Nanobody replacements at a helix and strand site on UPF0102 protein HMPREF1253_1062

The target is UPF0102 protein HMPREF1253_1062, a protein from Bacillota; the sequence below may be one domain of it. The binder is a nanobody, a single antibody domain that meets its target mainly through three loops, CDR1, CDR2 and CDR3. Residues are numbered sequentially along each chain as shown.

Target sequence: MNKYYGNLGEDIACNFLKNEGYEILDRNYRIINSEIDIIARDRATLVFVEVKTRNNENYGRAVEAVTDTKIKRIITGAKNYIYTKKFFDVSVRFDVIEVYLKSGKINHIKDAFSVL

Starting nanobody sequence: QVQLQESGGGLVMTGGSLRLSCAVSGRTPDVSFMAWFRQAPGKEREFVSGMFWKGDITYSADSVKDRFTISRDKTKNTVYLQMNSLKPEDTAVYYCAAIKFRKTVTLGDPDDYTYWGQGTQVTVSS

The site has two parts. One is a helical face including I12, N15, F16, N19 and E20, where polar side chains surround a few greasy ones. The other is the strand G104 to H108, with the loop residues L101 to S103 just before it. In the starting design, CDR1 and CDR2 lie against the helical face, through S32, F52, K54, I57 and Y59. CDR3 runs along the strand, and the backbones of K103, V105 and L107 pair with those of the target's H108, I106 and G104. F101, also in CDR3, reaches back to the helical face.

All structures here are models, and every effect on binding is a prediction computed from them, not a laboratory measurement. Each design is compared with the parent, the best design so far.

1. The first design carries one replacement in CDR2, K54Q. It is expected to be a far weaker binder than the parent, which stays unchanged. In the parent, the backbone of K54 hydrogen-bonds to the target's N19 and its side chain rests against the same residue. With Q54 the model finds no reliable placement for the nanobody, so no new contacts can be read. Glutamine is shorter than lysine and uncharged, and either difference may matter beside this polar part of the helix.

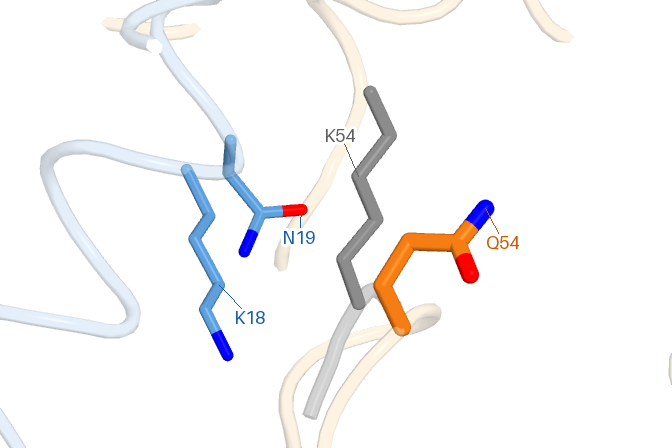
K54Q laid onto the parent's pose, with the old side chain in gray, the new one in orange, and the target's K18 and N19 in blue. These views use one predicted model apiece and draw its polar contacts as dashes; the discussion ignores those that don't recur across predictions.

2. The next design combines S32L in CDR1 with K103F and L107Y in CDR3. Predicted affinity falls sharply, and the parent is kept. S32 sits against the target's N19, K103 pairs through its backbone with H108, and L107 pairs with G104 while its side chain covers G104 and I106. The triple variant has no dependable modelled pose. All three new side chains are larger than the ones they replace, or more rigid, which may crowd the interface, but the set cannot show which one does the harm.

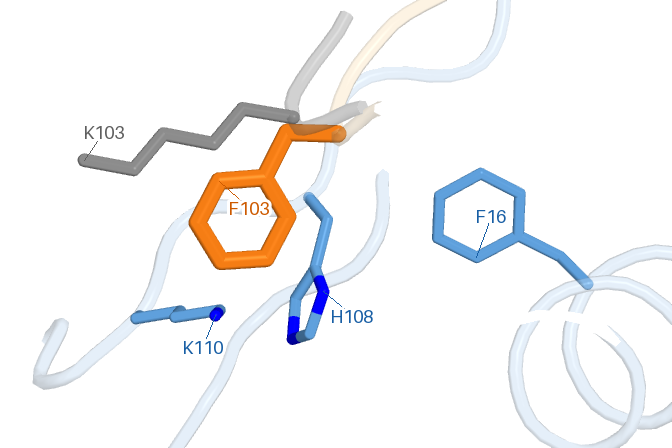
K103F laid onto the parent's pose, with the target's F16, H108 and K110.

3. This design joins D56L in CDR2 to L107Y and G108N in CDR3. It is predicted to destabilize the complex severely, so none of the three is carried forward. In the parent, D56 only grazes the target's N15 and G108 only grazes S103, whereas L107 is a true strand contact, on G104 and I106. The modelled nanobody again fails to settle. L107Y now appears in two failed sets, which raises suspicion of a bulky, polar-tipped ring at 107 without proving it.

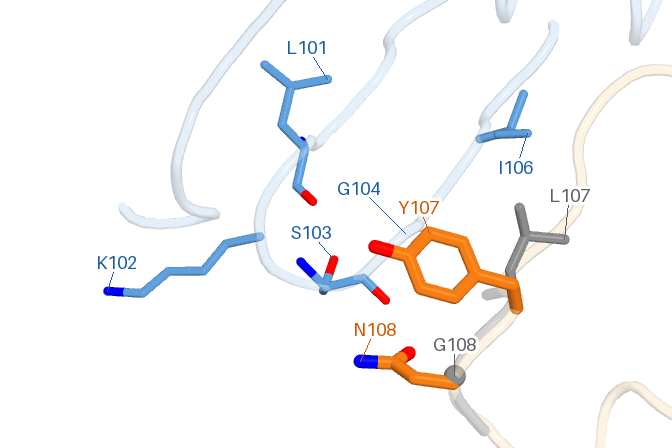
L107Y and G108N laid onto the parent's pose, with the target's L101, K102, S103, G104 and I106.

4. A single replacement, V105L, is made in the middle of CDR3. The design is expected to be a far weaker binder, and V105 remains. V105 pairs backbone to backbone with the target's I106, at the center of the strand pairing. Leucine could in principle make the same backbone bonds, yet no trustworthy pose emerges. Its side chain is larger than valine's, and there may be no room for the difference here.

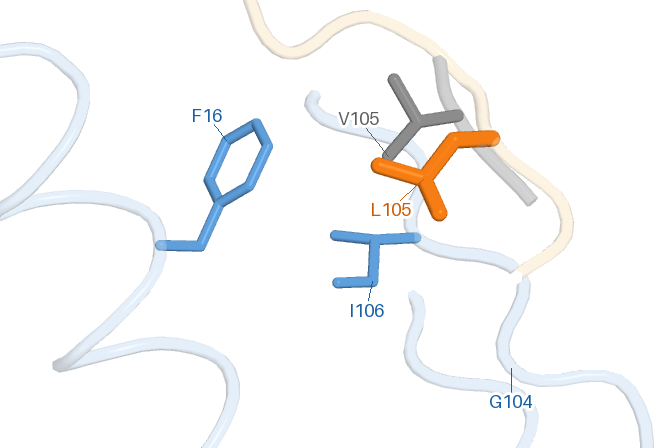
V105L laid onto the parent's pose, with the target's F16, G104 and I106.

5. Three replacements come together: I57A in CDR2, and L107M and G108Y in CDR3. Predicted affinity rises by a large margin, and all three enter the new parent. A57 touches the target's N15 where I57 had rested on D11. M107 keeps the backbone pairing with G104 but gives up I106. Y108 covers K102, S103 and G104 and adds a backbone pairing with S103. Elsewhere, S32 and Y59 gain hydrogen bonds to N19 and N15, while the pairing of K103 with H108 is lost. The broad new contact of Y108 is a plausible source of the gain, but the set does not isolate it.

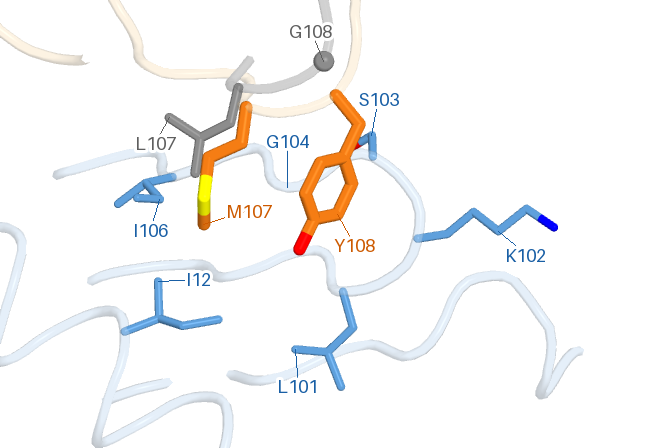
L107M and G108Y, with the target's I12, L101, K102, S103, G104 and I106.

6. Here Y108N replaces the newly installed tyrosine in CDR3. The design is predicted to destabilize the complex severely, and Y108 stays. In the parent, the ring of Y108 spreads over the target's K102, S103 and G104. With asparagine the model no longer gives a confident placement. Because this is a single replacement, it ties the loss to position 108: the small polar side chain probably cannot supply the surface that the aromatic ring covers.

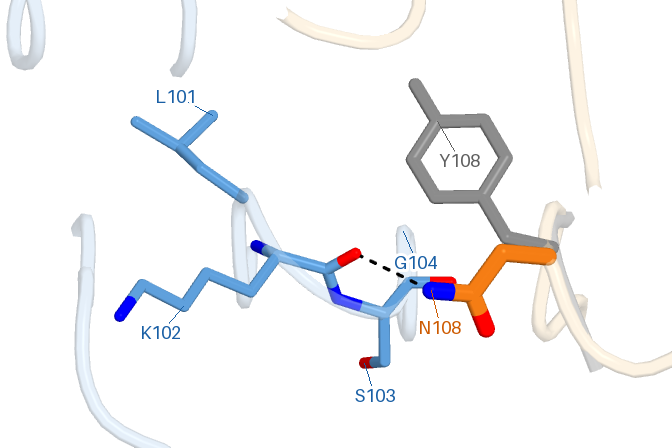
Y108N, with the target's L101, K102, S103 and G104.

7. F101D exchanges an aromatic side chain for an acidic one at the start of the CDR3 contact region. Predicted affinity falls, though less drastically than in the designs that lose their pose, and F101 is retained. In the parent, F101 lies against the target's E20. D101 puts a negative charge close to that negative residue, and the hydrogen bond from S32 to N19 also disappears. Repulsion between like charges, added to the loss of the ring, is a likely reason.

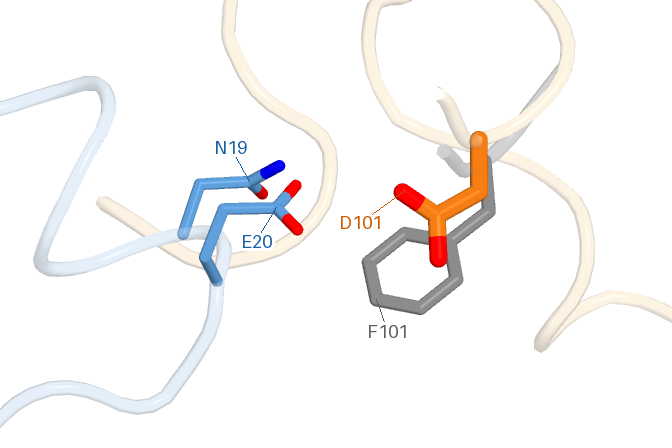
F101D, with the target's N19 and E20.

8. M107L returns position 107 in CDR3 to leucine. The design is expected to be a stronger binder, and L107 joins A57 and Y108 in the parent. Both side chains allow the backbone pairing with the target's G104, but leucine also regains contact with I106. Nearby, K103 pairs with H108 again, T104 hydrogen-bonds to N107, and F101 touches N19, while small contacts of T104 with K105 and V105 with F16 are lost. Leucine's compact, branched shape probably suits this part of the strand better than methionine's longer, flexible chain.

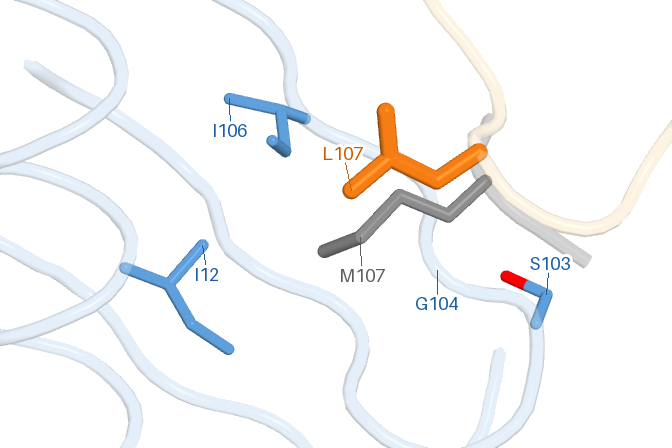
M107L, with the target's I12, S103, G104 and I106.

9. K103N shortens a CDR3 side chain and removes its positive charge. The replacement is predicted to stabilize the complex, and N103 becomes part of the parent. The listed contact does not change: the backbone of residue 103 pairs with that of the target's H108 both before and after. The contacts therefore do not explain the gain. They show only that the lysine side chain is not needed to hold this pairing.

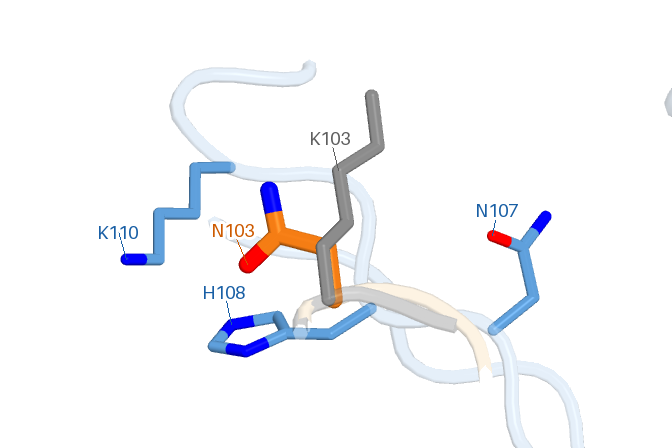
K103N, with the target's N107, H108 and K110.

10. In CDR2, A57H puts a larger, polar ring where the parent has a small alanine. Predicted affinity falls, and A57 is kept. The alanine only grazes the target's N15, while H57 reaches D11, the residue that I57 touched in the starting design. This extra contact does not pay off in the prediction, and V105 loses its side-chain contact with I106 on the strand. The larger side chain may shift the nanobody slightly at the expense of CDR3.

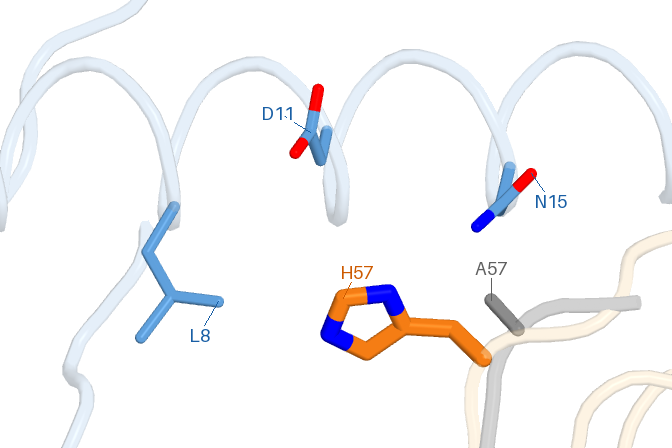
A57H, with the target's L8, D11 and N15.

11. Three CDR3 replacements are combined: R102M, T106N and Y108H. The design is expected to be a far weaker binder, and the parent is unchanged. Position 102 makes only slight contact with the target's F16 and E20 in either form. N106 keeps K105 but loses S103. H108 hydrogen-bonds through its side chain to the backbone of K102 and S103, yet no longer rests against K102. Histidine's smaller ring may cover less of the loop than tyrosine's, but the three effects cannot be separated.

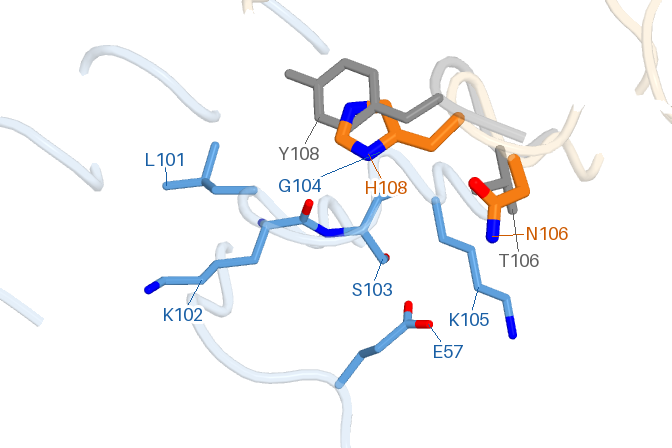
T106N and Y108H, with the target's E57, L101, K102, S103, G104 and K105.

12. W53S removes a large aromatic side chain from CDR2. Predicted affinity is essentially unchanged, and the parent keeps W53. The tryptophan makes only marginal contact with the target's N19, whereas the backbone of S53 forms a hydrogen bond to it. Little is lost with the ring because little of it is in use, and the new bond brings no clear predicted benefit.

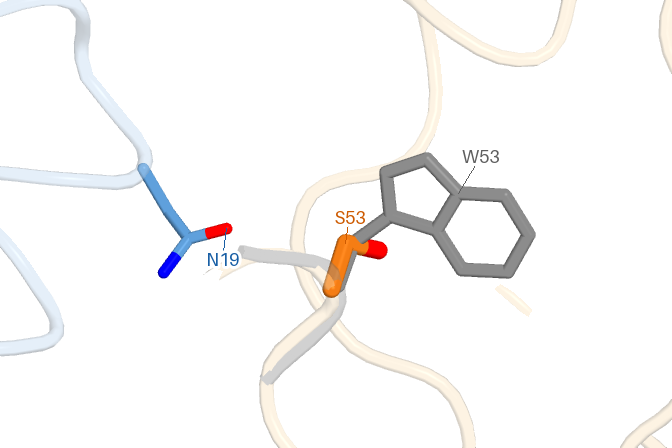
W53S, with the target's N19.

13. This design brings together M34I in CDR1 and T106I and Y108G in CDR3. It is predicted to destabilize the complex severely, and nothing is carried forward. M34 has no steady contact with the target, T106 rests on S103 and K105, and Y108 covers K102, S103 and G104. The variant has no pose that can be trusted. Glycine has no side chain with which to replace the tyrosine's coverage, a probable part of the problem, though the other two replacements may contribute.

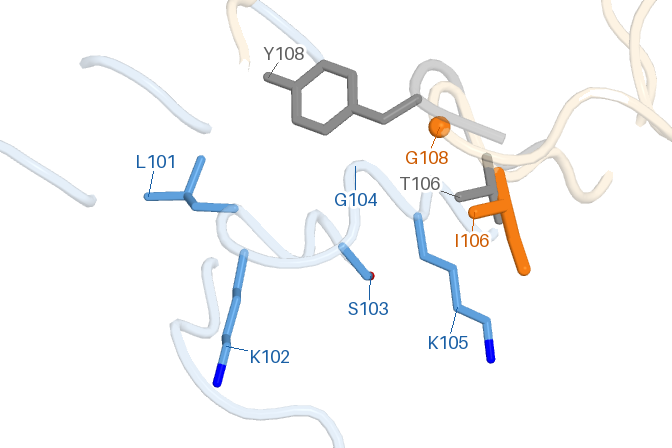
T106I and Y108G, with the target's L101, K102, S103, G104 and K105.

14. V105T swaps a greasy side chain for a polar one of nearly the same size. The design is expected to be a far weaker binder, so V105 remains. The backbone pairing with the target's I106 survives, but the side-chain contact with that isoleucine does not. As size barely changes, the likely reason is polarity: threonine's hydroxyl is a poorer partner for a greasy neighbor.

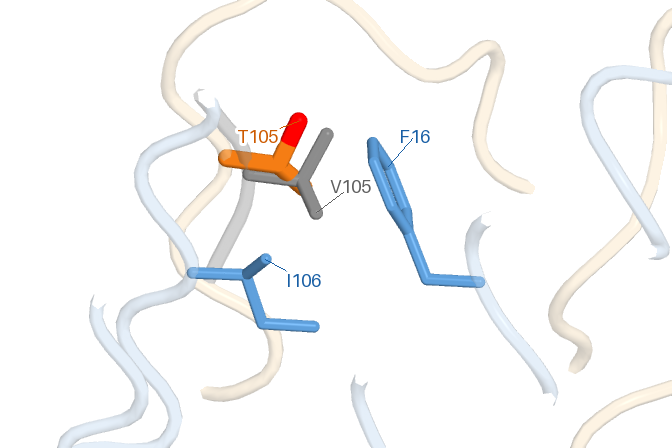
V105T, with the target's F16 and I106.

15. K54L and Y59R in CDR2 are joined by T104V in CDR3. Predicted affinity falls sharply, and the parent stands. K54 bonds to the target's N19 through its backbone and rests against it, Y59 lies on I12, and T104 both touches N107 and hydrogen-bonds to it. The variant yields no reliable pose. The set exchanges polar for greasy at two positions and aromatic for charged at the third, and any of these could be harmful.

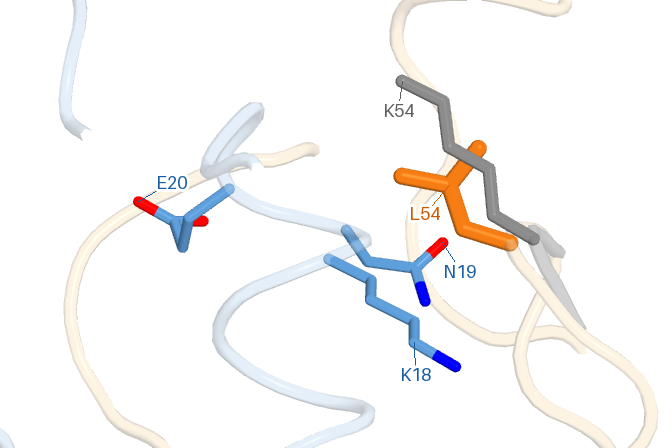
K54L laid onto the parent's pose, with the target's K18, N19 and E20.

16. Y108D places an acidic side chain at the end of the CDR3 contact region. It is predicted to destabilize the complex severely, and Y108 is retained. The aromatic contact with the target's K102, S103 and G104 is replaced by no confidently modelled interface. A negative charge near K102 might look attractive, but it evidently does not compensate in the prediction, probably because aspartate is too small to cover the same surface.

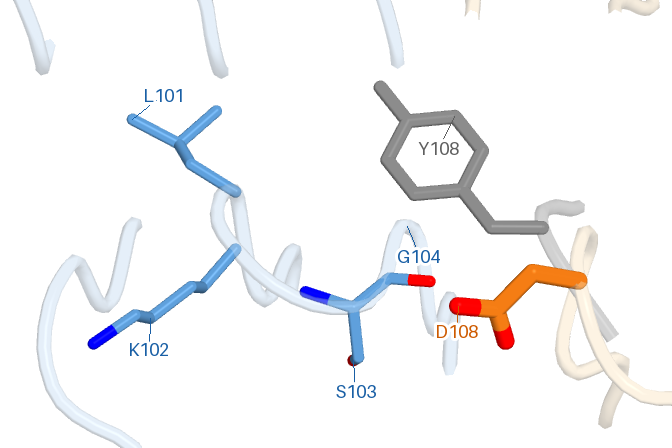
Y108D, with the target's L101, K102, S103 and G104.

17. T104V is now tested alone in CDR3. The design is expected to be a far weaker binder, and T104 stays. V104 still rests against the target's N107, but the hydrogen bond to that residue is gone. Valine and threonine are close in size, so the missing polar group is the likely cause. T104V is thus harmful by itself in the prediction, while the shares of K54L and Y59R in the earlier set remain unknown.

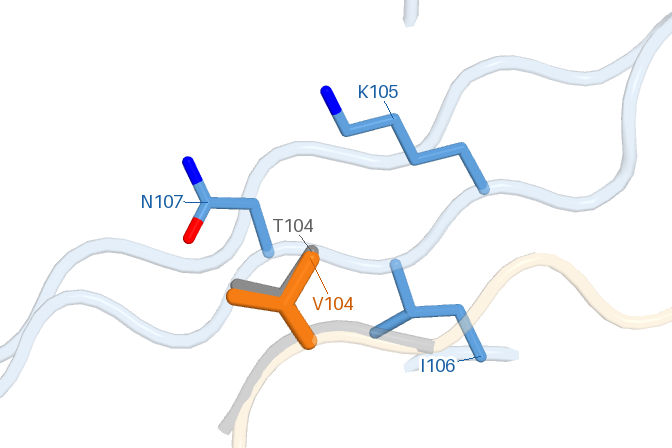
T104V, with the target's K105, I106 and N107.

The best design overall is therefore the parent that emerged from K103N. It differs from the starting nanobody by I57A, K103N and G108Y, and is predicted to bind far more strongly.

Final nanobody sequence: QVQLQESGGGLVMTGGSLRLSCAVSGRTPDVSFMAWFRQAPGKEREFVSGMFWKGDATYSADSVKDRFTISRDKTKNTVYLQMNSLKPEDTAVYYCAAIKFRNTVTLYDPDDYTYWGQGTQVTVSS

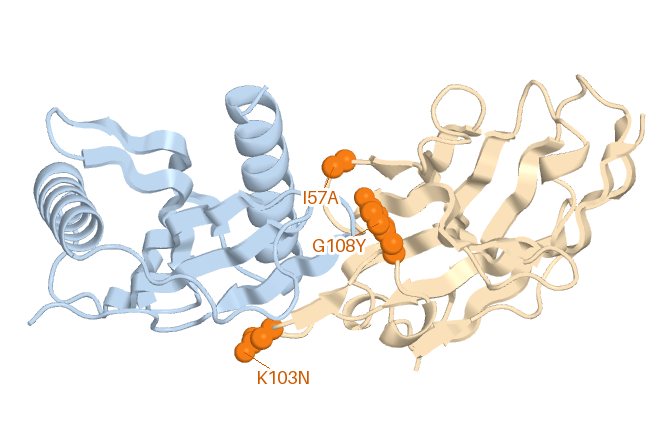
The whole final complex, with the target in pale blue, the binder in pale orange, and the side chains that differ from the start as orange spheres.

What this target wants from a binder, as far as the predictions show, is a CDR3 that pairs closely with the strand G104 to H108 while CDR2 holds the helical face. At binder position 108 they favor tyrosine, whose ring covers K102, S103 and G104; asparagine and aspartate fail there alone, and histidine and glycine fail within sets. Position 107 favors leucine over methionine against G104 and I106, and tyrosine there appears only in failed sets. Position 105 favors valine: leucine is probably too large and threonine too polar beside I106. Position 104 needs a side chain that can hydrogen-bond to N107, as threonine does. At 103 the backbone pairing with H108 is what shows, and asparagine is preferred to lysine for reasons the contacts leave open.

On the helical face, the predictions favor an aromatic residue at 101 and warn against an acid near E20. They favor lysine over glutamine at 54, beside N19, and alanine over histidine at 57, where reaching D11 brings no benefit. Position 53 appears tolerant. F52 and Y59 add aromatic contacts with this face, but F52 is never varied and Y59 only within a set, so their importance is untested. The same caution applies to T106, which changes only alongside Y108. The main things to avoid are losing the ring at 108, putting a polar side chain against I106, and giving up the hydrogen bond to N107.